# Side-chain replacements in a minibinder against a rubrerythrin-domain protein

The target was the rubrerythrin diiron-binding domain-containing protein from Eubacteriales.

Target sequence: MDNNHQIIITKRDRLLRAWENSMELVRDFQNYAQETQDDNNISKVFADYAKEEGTHASKFRELLHECQDKIIGQPYTTEL

Starting binder sequence: SLAELERKIREAREARRRGASPDELYRLIREVRALARRLEAAANQGDYQKISELRADYLMDIYDPDFWELLFQ

This is the structural model for those sequences.
Amino acid sequence: MDNNHQIIITKRDRLLRAWENSMELVRDFQNYAQETQDDNNISKVFADYAKEEGTHASKFRELLHECQDKIIGQPYTTEL
Amino acid sequence: SLAELERKIREAREARRRGASPDELYRLIREVRALARRLEAAANQGDYQKISELRADYLMDIYDPDFWELLFQ
Repeated sequence: MDNNHQIIITKRDRLLRAWENSMELVRDFQNYAQETQDDNNISKVFADYAKEEGTHASKFRELLHECQDKIIGQPYTTEL
Repeated sequence: SLAELERKIREAREARRRGASPDELYRLIREVRALARRLEAAANQGDYQKISELRADYLMDIYDPDFWELLFQ
């Protein structure tokens, strides 16, 4: 009750948000690369940066998956 | 409502299973996110956490290794 006005955002939630934001950039940059094909330099930067954002998304996904697995598979403590 | 979010998630999962294009999946994923953001704005802590869990689970299913290869081949 005391925290109804303030949602507690966990490390898992931050990883989920980061992962989803990175995936949206991957897709947006791929689309922007197509939409700017009239300028090969700009189009290539978007295509290359889409791939770089993909590596960020992949790492965030890995960390998110490990965060869930640690709750089950690595009991550091009981105060989870 | 949470039931509407779950229905949208099922739509996205089914589209993935039938082999929908990355563009169709992206549109569906964006619709799920928009609905989730509206629900989060009114959520108590328990509902917020449920929405987060539903989205993490479904995104893990949709963005599997085969999908990644399709995007970056």

All structures and binding outcomes described here came from computation, not from experiment.

## Trial 1: R30P+R33K+S52T+L59I

Introducing R30P+R33K+S52T+L59I into the starting binder gave looser predicted binding. Binder R33 had formed salt bridges with target E20 and E24, whereas lysine kept only the latter. T52 lost the serine's hydrogen bond to target D13, and I59 shifted from target E20 toward L16 and L64. Proline may also have strained the binder's second helix. The starting design remained the parent sequence.

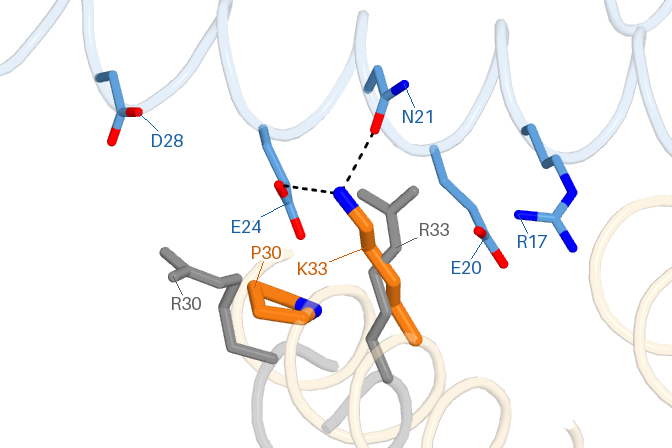
R33K and R30P near target E20, N21 and E24, with old side chains in gray, new ones in orange and target residues in blue. Dashes in these pictures mark polar contacts in a single prediction; some don't hold up in repeat predictions, and the text doesn't count them.

## Trial 2: Q49R+D57K

Against the parent sequence, Q49R+D57K was predicted to bind better. Binder Q49, in the third helix, had only grazed the target, while arginine formed a salt bridge with target D13 and a hydrogen bond to the backbone of target I8. These gains plausibly outweighed the nearby positive charge of target R12. K57 made no lasting contact. Both replacements were carried forward.

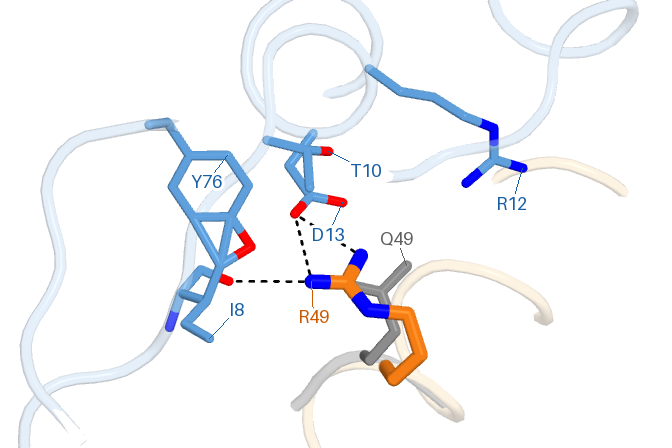
Q49R beside target I8, R12 and D13.

## Trial 3: E53D+R55T+W68M

Predicted binding improved after E53D+R55T+W68M. Binder D53 formed a salt bridge with target R12 that glutamate had not made. T55 still lay against target L16, giving up a salt bridge with target E20 but removing a positive charge near target R17. In the fourth helix, flexible M68 kept the tryptophan's contacts with target M23 and A57 and exchanged G54 for W19 and R61. All three replacements entered the parent sequence, their separate contributions unresolved.

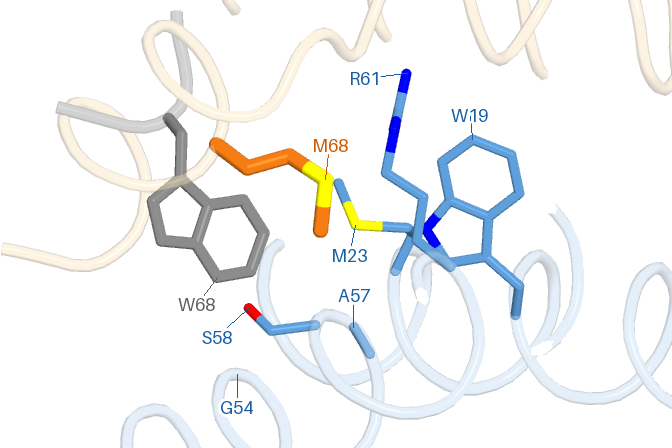
W68M among target W19, M23, A57 and R61.

## Trial 4: D23Q+Y26E+R49I+M60W

Carrying D23Q+Y26E+R49I+M60W, the binder formed a far weaker modelled interaction than the parent sequence did. Q23 and I49 lost the salt bridges to target R27 and D13, respectively, and E26 lost the tyrosine's contacts with target E24 and D28. W60, though larger than methionine, no longer touched target L64. The losses probably added up, and the variant was dropped.

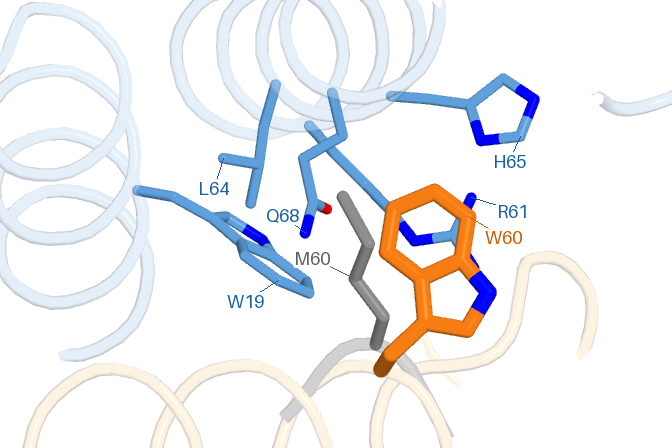
M60W beside target W19, R61, L64 and H65.

## Trial 5: R30N+R37P

R30N+R37P was predicted to leave the binder holding the target less tightly. N30 gained a hydrogen bond to target R27, but binder D23 lost its salt bridge to that residue, and binder Y26 disengaged from target E24 and D28. P37 gave up the arginine's contact with target R17 and may have distorted the second helix. Neither replacement was kept.

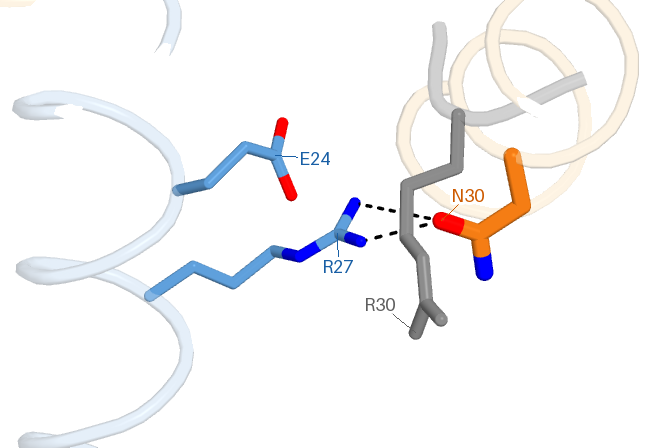
R30N with target E24 and R27.

## Trial 6: P22Y+Q45V+A56S

Given P22Y+Q45V+A56S, the binder was expected to bind far worse. Its Q45 had hydrogen-bonded to the backbone of I8 in a target loop. Valine has no side-chain group for such a bond and lay against target Q6 and I7 instead. New contacts from Y22 to target R27 and from S56 to target Q68 apparently did not compensate. The parent sequence stood.

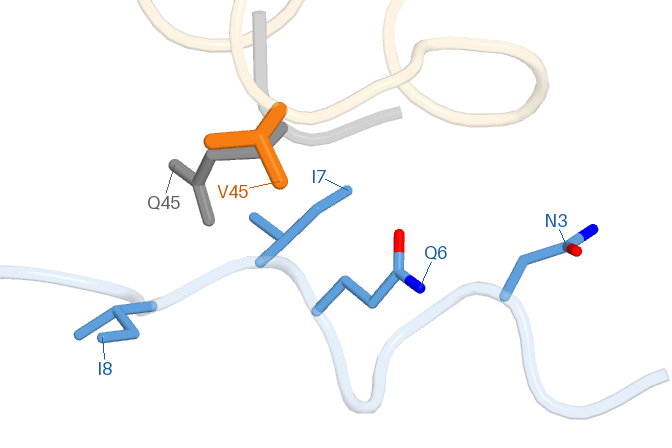
Q45V next to target Q6, I7 and I8.

## Trial 7: R49L+Y63F

Introducing R49L+Y63F produced much looser predicted binding. Leucine could not maintain the salt bridge with target D13, and binder S52 lost its hydrogen bond to the same residue. F63, in a binder loop, preserved the tyrosine's packing against target W19 and M23 and its backbone hydrogen bond to target R61. Position 49 was therefore the likelier cause, although both replacements were discarded.

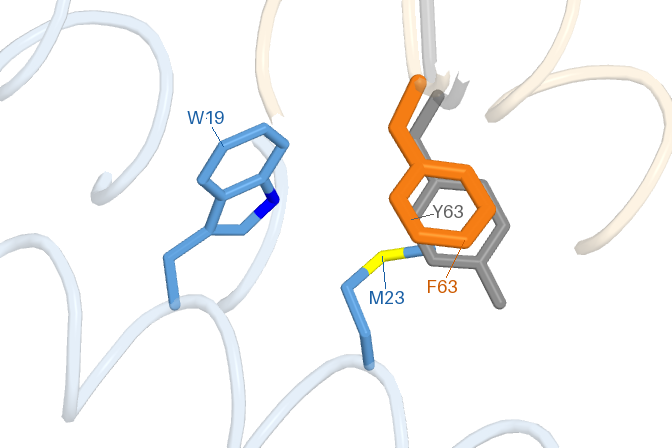
Y63F with target W19 and M23.

## Trial 8: D23R+R30S+D53K

Compared with the parent sequence, D23R+R30S+D53K was computed to bind far worse. The charge reversals at binder positions 23 and 53 removed the salt bridges to target R27 and R12, suggesting that these arginines favor acidic partners. S30 hydrogen-bonded to target R27, but, as in trial 5, binder Y26 lost its hold on target E24 and D28. Nothing was carried forward.

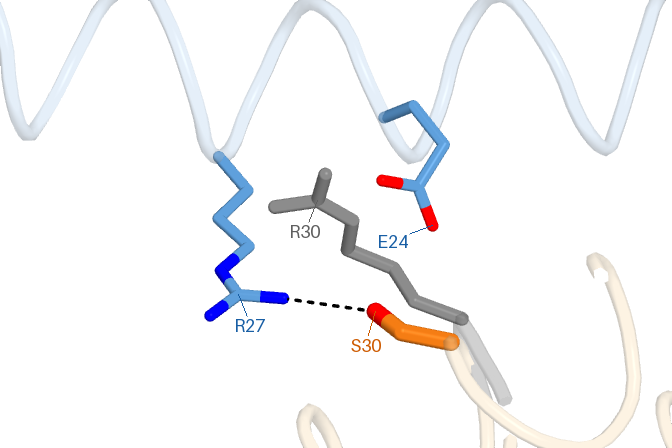
R30S near target E24 and R27.

## Trial 9: R33P+S52N

Predicted binding deteriorated sharply after R33P+S52N. Binder R33 had linked target E20, N21 and E24 through salt bridges and a hydrogen bond. Proline merely rested against target E20 and may have disrupted the helix. N52 touched target L16 in place of the serine's hydrogen bonds to target R12 and D13. The pair was set aside.

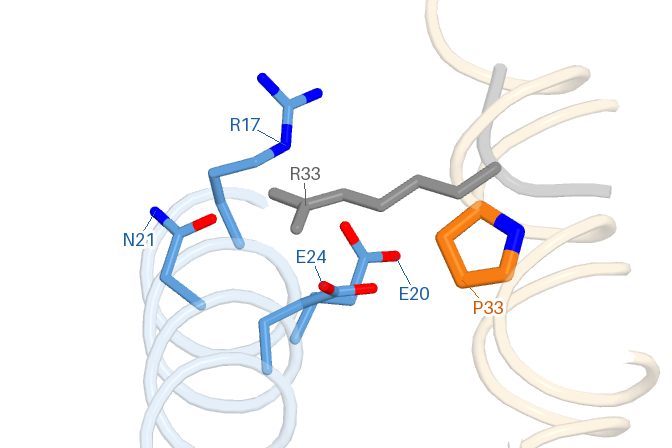
R33P facing target E20, N21 and E24.

## Trial 10: Y48F+L59M+M60F+D61E

With Y48F+L59M+M60F+D61E, the binder's modelled interaction was stronger than that of the parent sequence. F60 kept the methionine's packing against target W19, R61, L64 and H65 and extended it to Q68, although a backbone hydrogen bond to target R61 was lost. F48 added target D13 to its contacts with target I7 and I9. M59 touched target W19 and E20 as leucine had, and E61 had no stable partner. Broader packing may explain the gain. All four replacements joined the parent sequence.

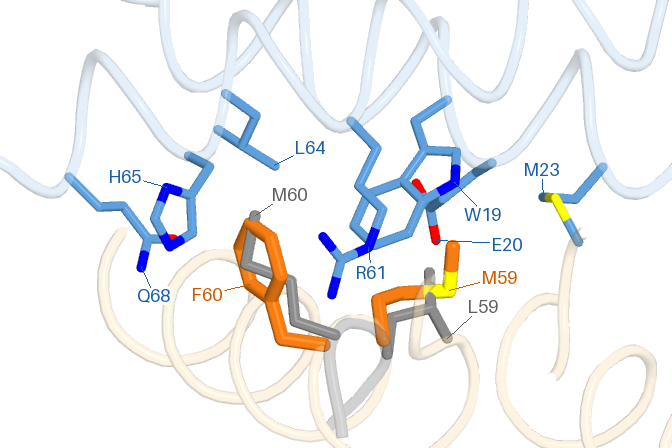
M60F and L59M among target W19, E20, R61, L64, H65 and Q68.

## Trial 11: V32A+F48Y+T55I

In the prediction, V32A+F48Y+T55I left the binder less tightly bound. The contacts did not explain this: Y48 and I55 touched the same target residues as their predecessors, and binder position 32 had no consistent target contact before or after. The parent sequence was retained.

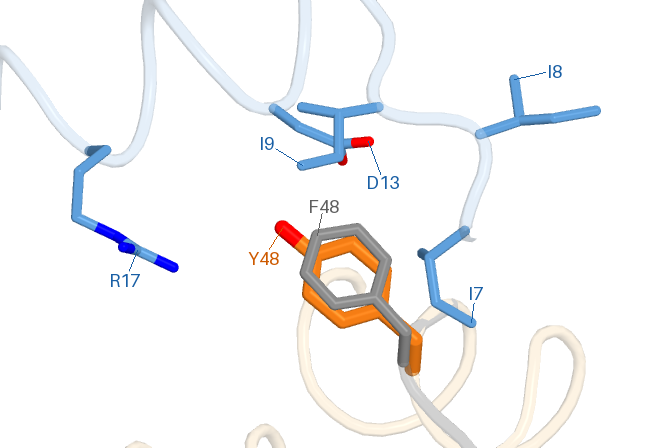
F48Y beside target I7, I9 and D13.

## Trial 12: R49H+Y58S+M68W

Once given R49H+Y58S+M68W, the binder was predicted to bind much worse. H49 lost the salt bridge to target D13, while S58 replaced a tyrosine that had hardly met the target. Restoring W68 gave up contact with target W19 and R61, and binder F72 lost its packing against target M23 and A57. This agreed with trial 3 in favoring methionine, though neither trial isolated it. The variant was dropped.

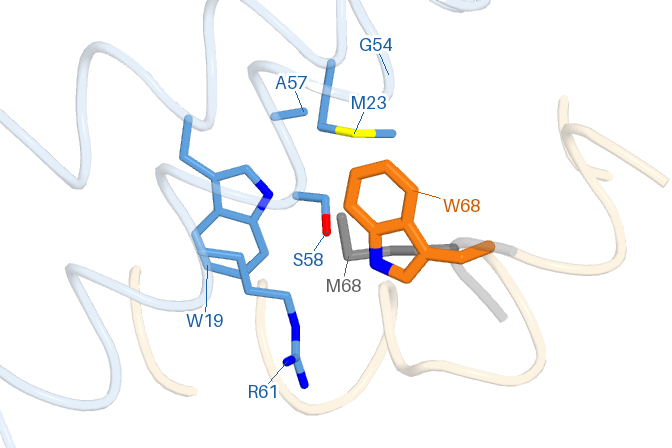
M68W among target W19, M23, G54, A57, S58 and R61.

## Trial 13: D23Q+Q45F+R49A

Introducing D23Q+Q45F+R49A led to far looser predicted binding. The variant could not be placed reliably on the target, so its contacts were unknown. In the parent sequence, the replaced side chains had made polar links to target R27, the I8 backbone and D13, and removing them together plausibly left too little to orient the binder. None of the replacements was adopted.

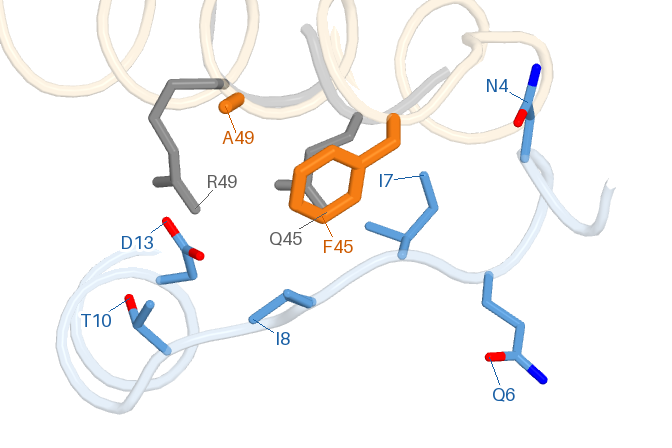
Q45F and R49A laid onto the parent's pose, near target I7, I8 and D13.

## Trial 14: F48I+P65V

Relative to the parent sequence, F48I+P65V was computed to bind worse. The binder's F48 ring had spanned target I7, I9 and D13, whereas isoleucine reached only I7. In the fourth helix, V65 only brushed target R61, against which proline had packed. Reduced packing at either site could account for the result, and neither replacement was kept.

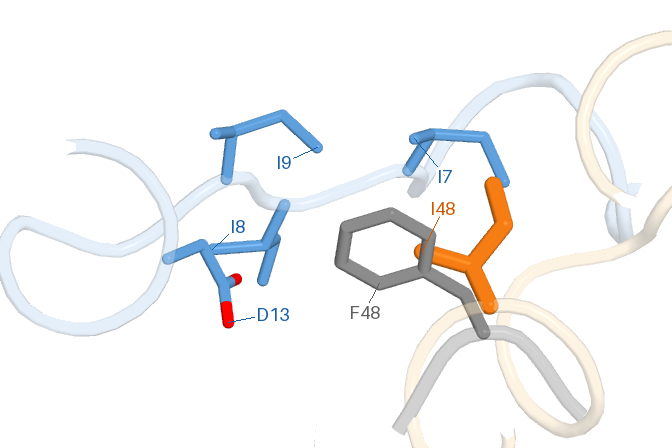
F48I with target I7, I9 and D13.

## Trial 15: E40Q+A43L+Y58R+L71R

Modelled binding deteriorated greatly after E40Q+A43L+Y58R+L71R. No dependable arrangement of the complex emerged, leaving the cause uncertain. Binder E40 had formed a salt bridge with target R17, which neutral glutamine could not reproduce. L71 had hydrogen-bonded to target Q30 through its backbone, and the other two positions had been peripheral. The parent sequence was unchanged.

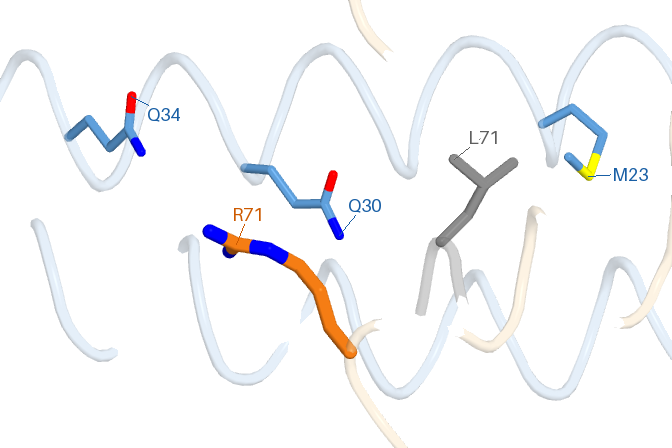
L71R superimposed on the parent's pose, with target M23, Q30 and Q34.

## Trial 16: N44S+F48Y

Carrying N44S+F48Y, the binder formed a predicted interaction that roughly matched that of the parent sequence. Its loop residue 44 still only skimmed target I7, and Y48 kept a ring against target I7 and I9 while losing contact with target D13. Tyrosine thus appeared tolerable, pointing to V32A or T55I as the likelier liability in trial 11. The pair was not carried forward.

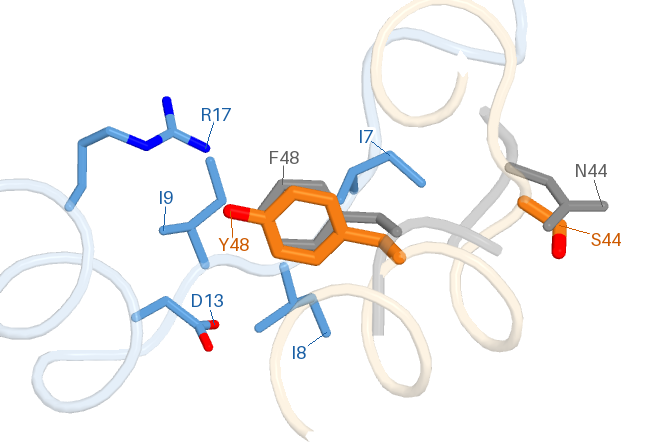
F48Y and N44S near target I7, I9 and D13.

## Trial 17: R30K+R33W+F60A

R30K+R33W+F60A was expected to leave the binder far less tightly bound. K30 and W33 still touched the target's acidic patch, but the arginines' salt bridges to it, at E20 and E24, were gone. A60 scarcely reached target W19 and vacated the rest of the surface that phenylalanine had covered. Both lost charge pairing and lost packing probably contributed, and the variant was discarded.

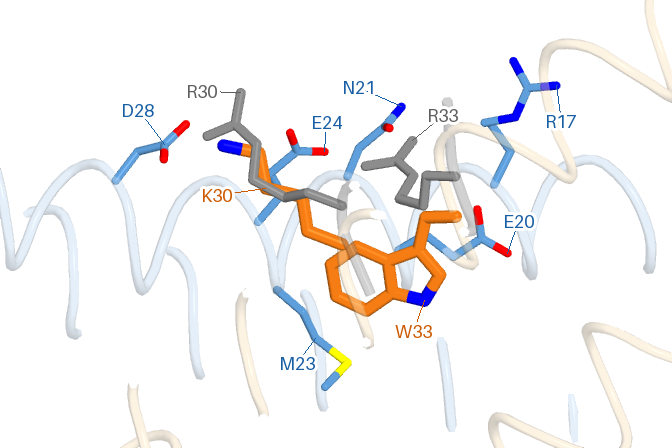
R33W and R30K facing target E20, M23 and E24.

## Trial 18: R33H+E40D+F48W+R49K

Given R33H+E40D+F48W+R49K, the binder was predicted to bind far worse. H33 hydrogen-bonded to target E24 but formed no salt bridges. K49, despite keeping the positive charge, lost target D13, suggesting that arginine's reach and hydrogen-bonding geometry mattered. D40 preserved the salt bridge with target R17, and W48 still covered target I7 and I9. The parent sequence stood.

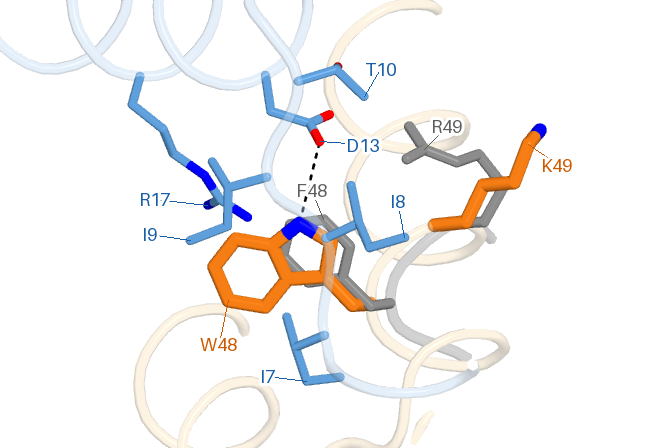
F48W and R49K beside target I7, I9, D13 and R17.

## Trial 19: R30K+F60Y

Introducing R30K+F60Y left predicted binding about steady. K30 kept the salt bridge with target E24 and added one to target D28. Y60 retained most of the phenylalanine's packing and hydrogen-bonded to target Q68 and the H65 backbone, while binder Y63 lost contact with target W19. The extra polar contacts brought no evident net gain, and the pair was not adopted.

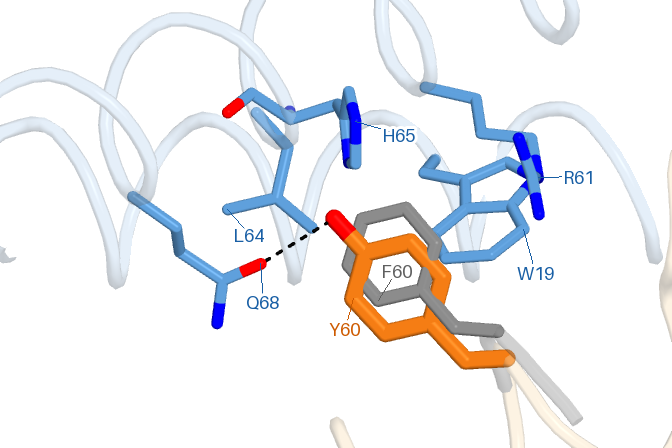
F60Y among target W19, R61, L64, H65 and Q68.

## Final design

The best design was that of trial 10, which had accumulated Y48F+Q49R+E53D+R55T+D57K+L59M+M60F+D61E+W68M. It was predicted to bind far better than the starting binder, and its interface was modelled with confidence.

Final binder sequence: SLAELERKIREAREARRRGASPDELYRLIREVRALARRLEAAANQGDFRKISDLTAKYMFEIYDPDFMELLFQ

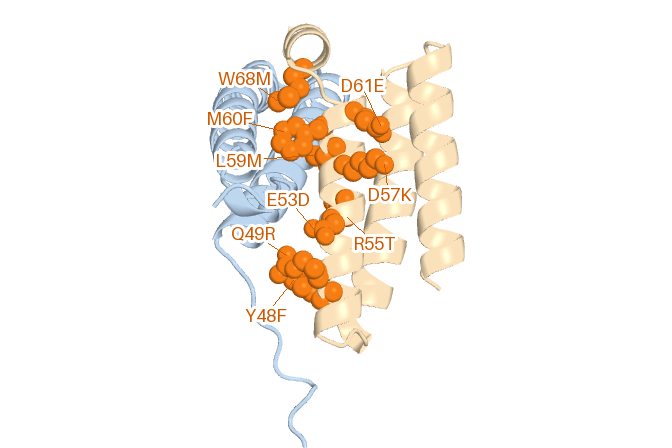
The final complex, with the target in pale blue, the binder in pale orange and side chains that differ from the start as orange spheres.

## What the predictions favored

Every trial combined replacements, so preferences at single positions remained inferences. Along the target's charged surface, the predictions favored complementary binder side chains: arginine at 49 for target D13, arginine at 33 for target E20 and E24, and acidic residues at 23, 40 and 53 for target R27, R17 and R12, respectively. Hydrogen bonds from binder Y26, Q45 and S52 to target D28, the I8 backbone and D13 supported these pairs.

Around target W19 and M23, the favored binder offered methionines at 59 and 68 and aromatic rings at 60, 63 and 72. Another ring, at binder position 48, covered target I7 and I9. Either phenylalanine or tyrosine appeared suitable at 48 and 60.

The predictions argued against replacing binder R33 or R49, even with lysine, reversing the charge at 23 or 53, or making 45 nonpolar. They also disfavored variants that exchanged the rings at 48 or 60 for smaller aliphatic side chains or placed proline within the second helix.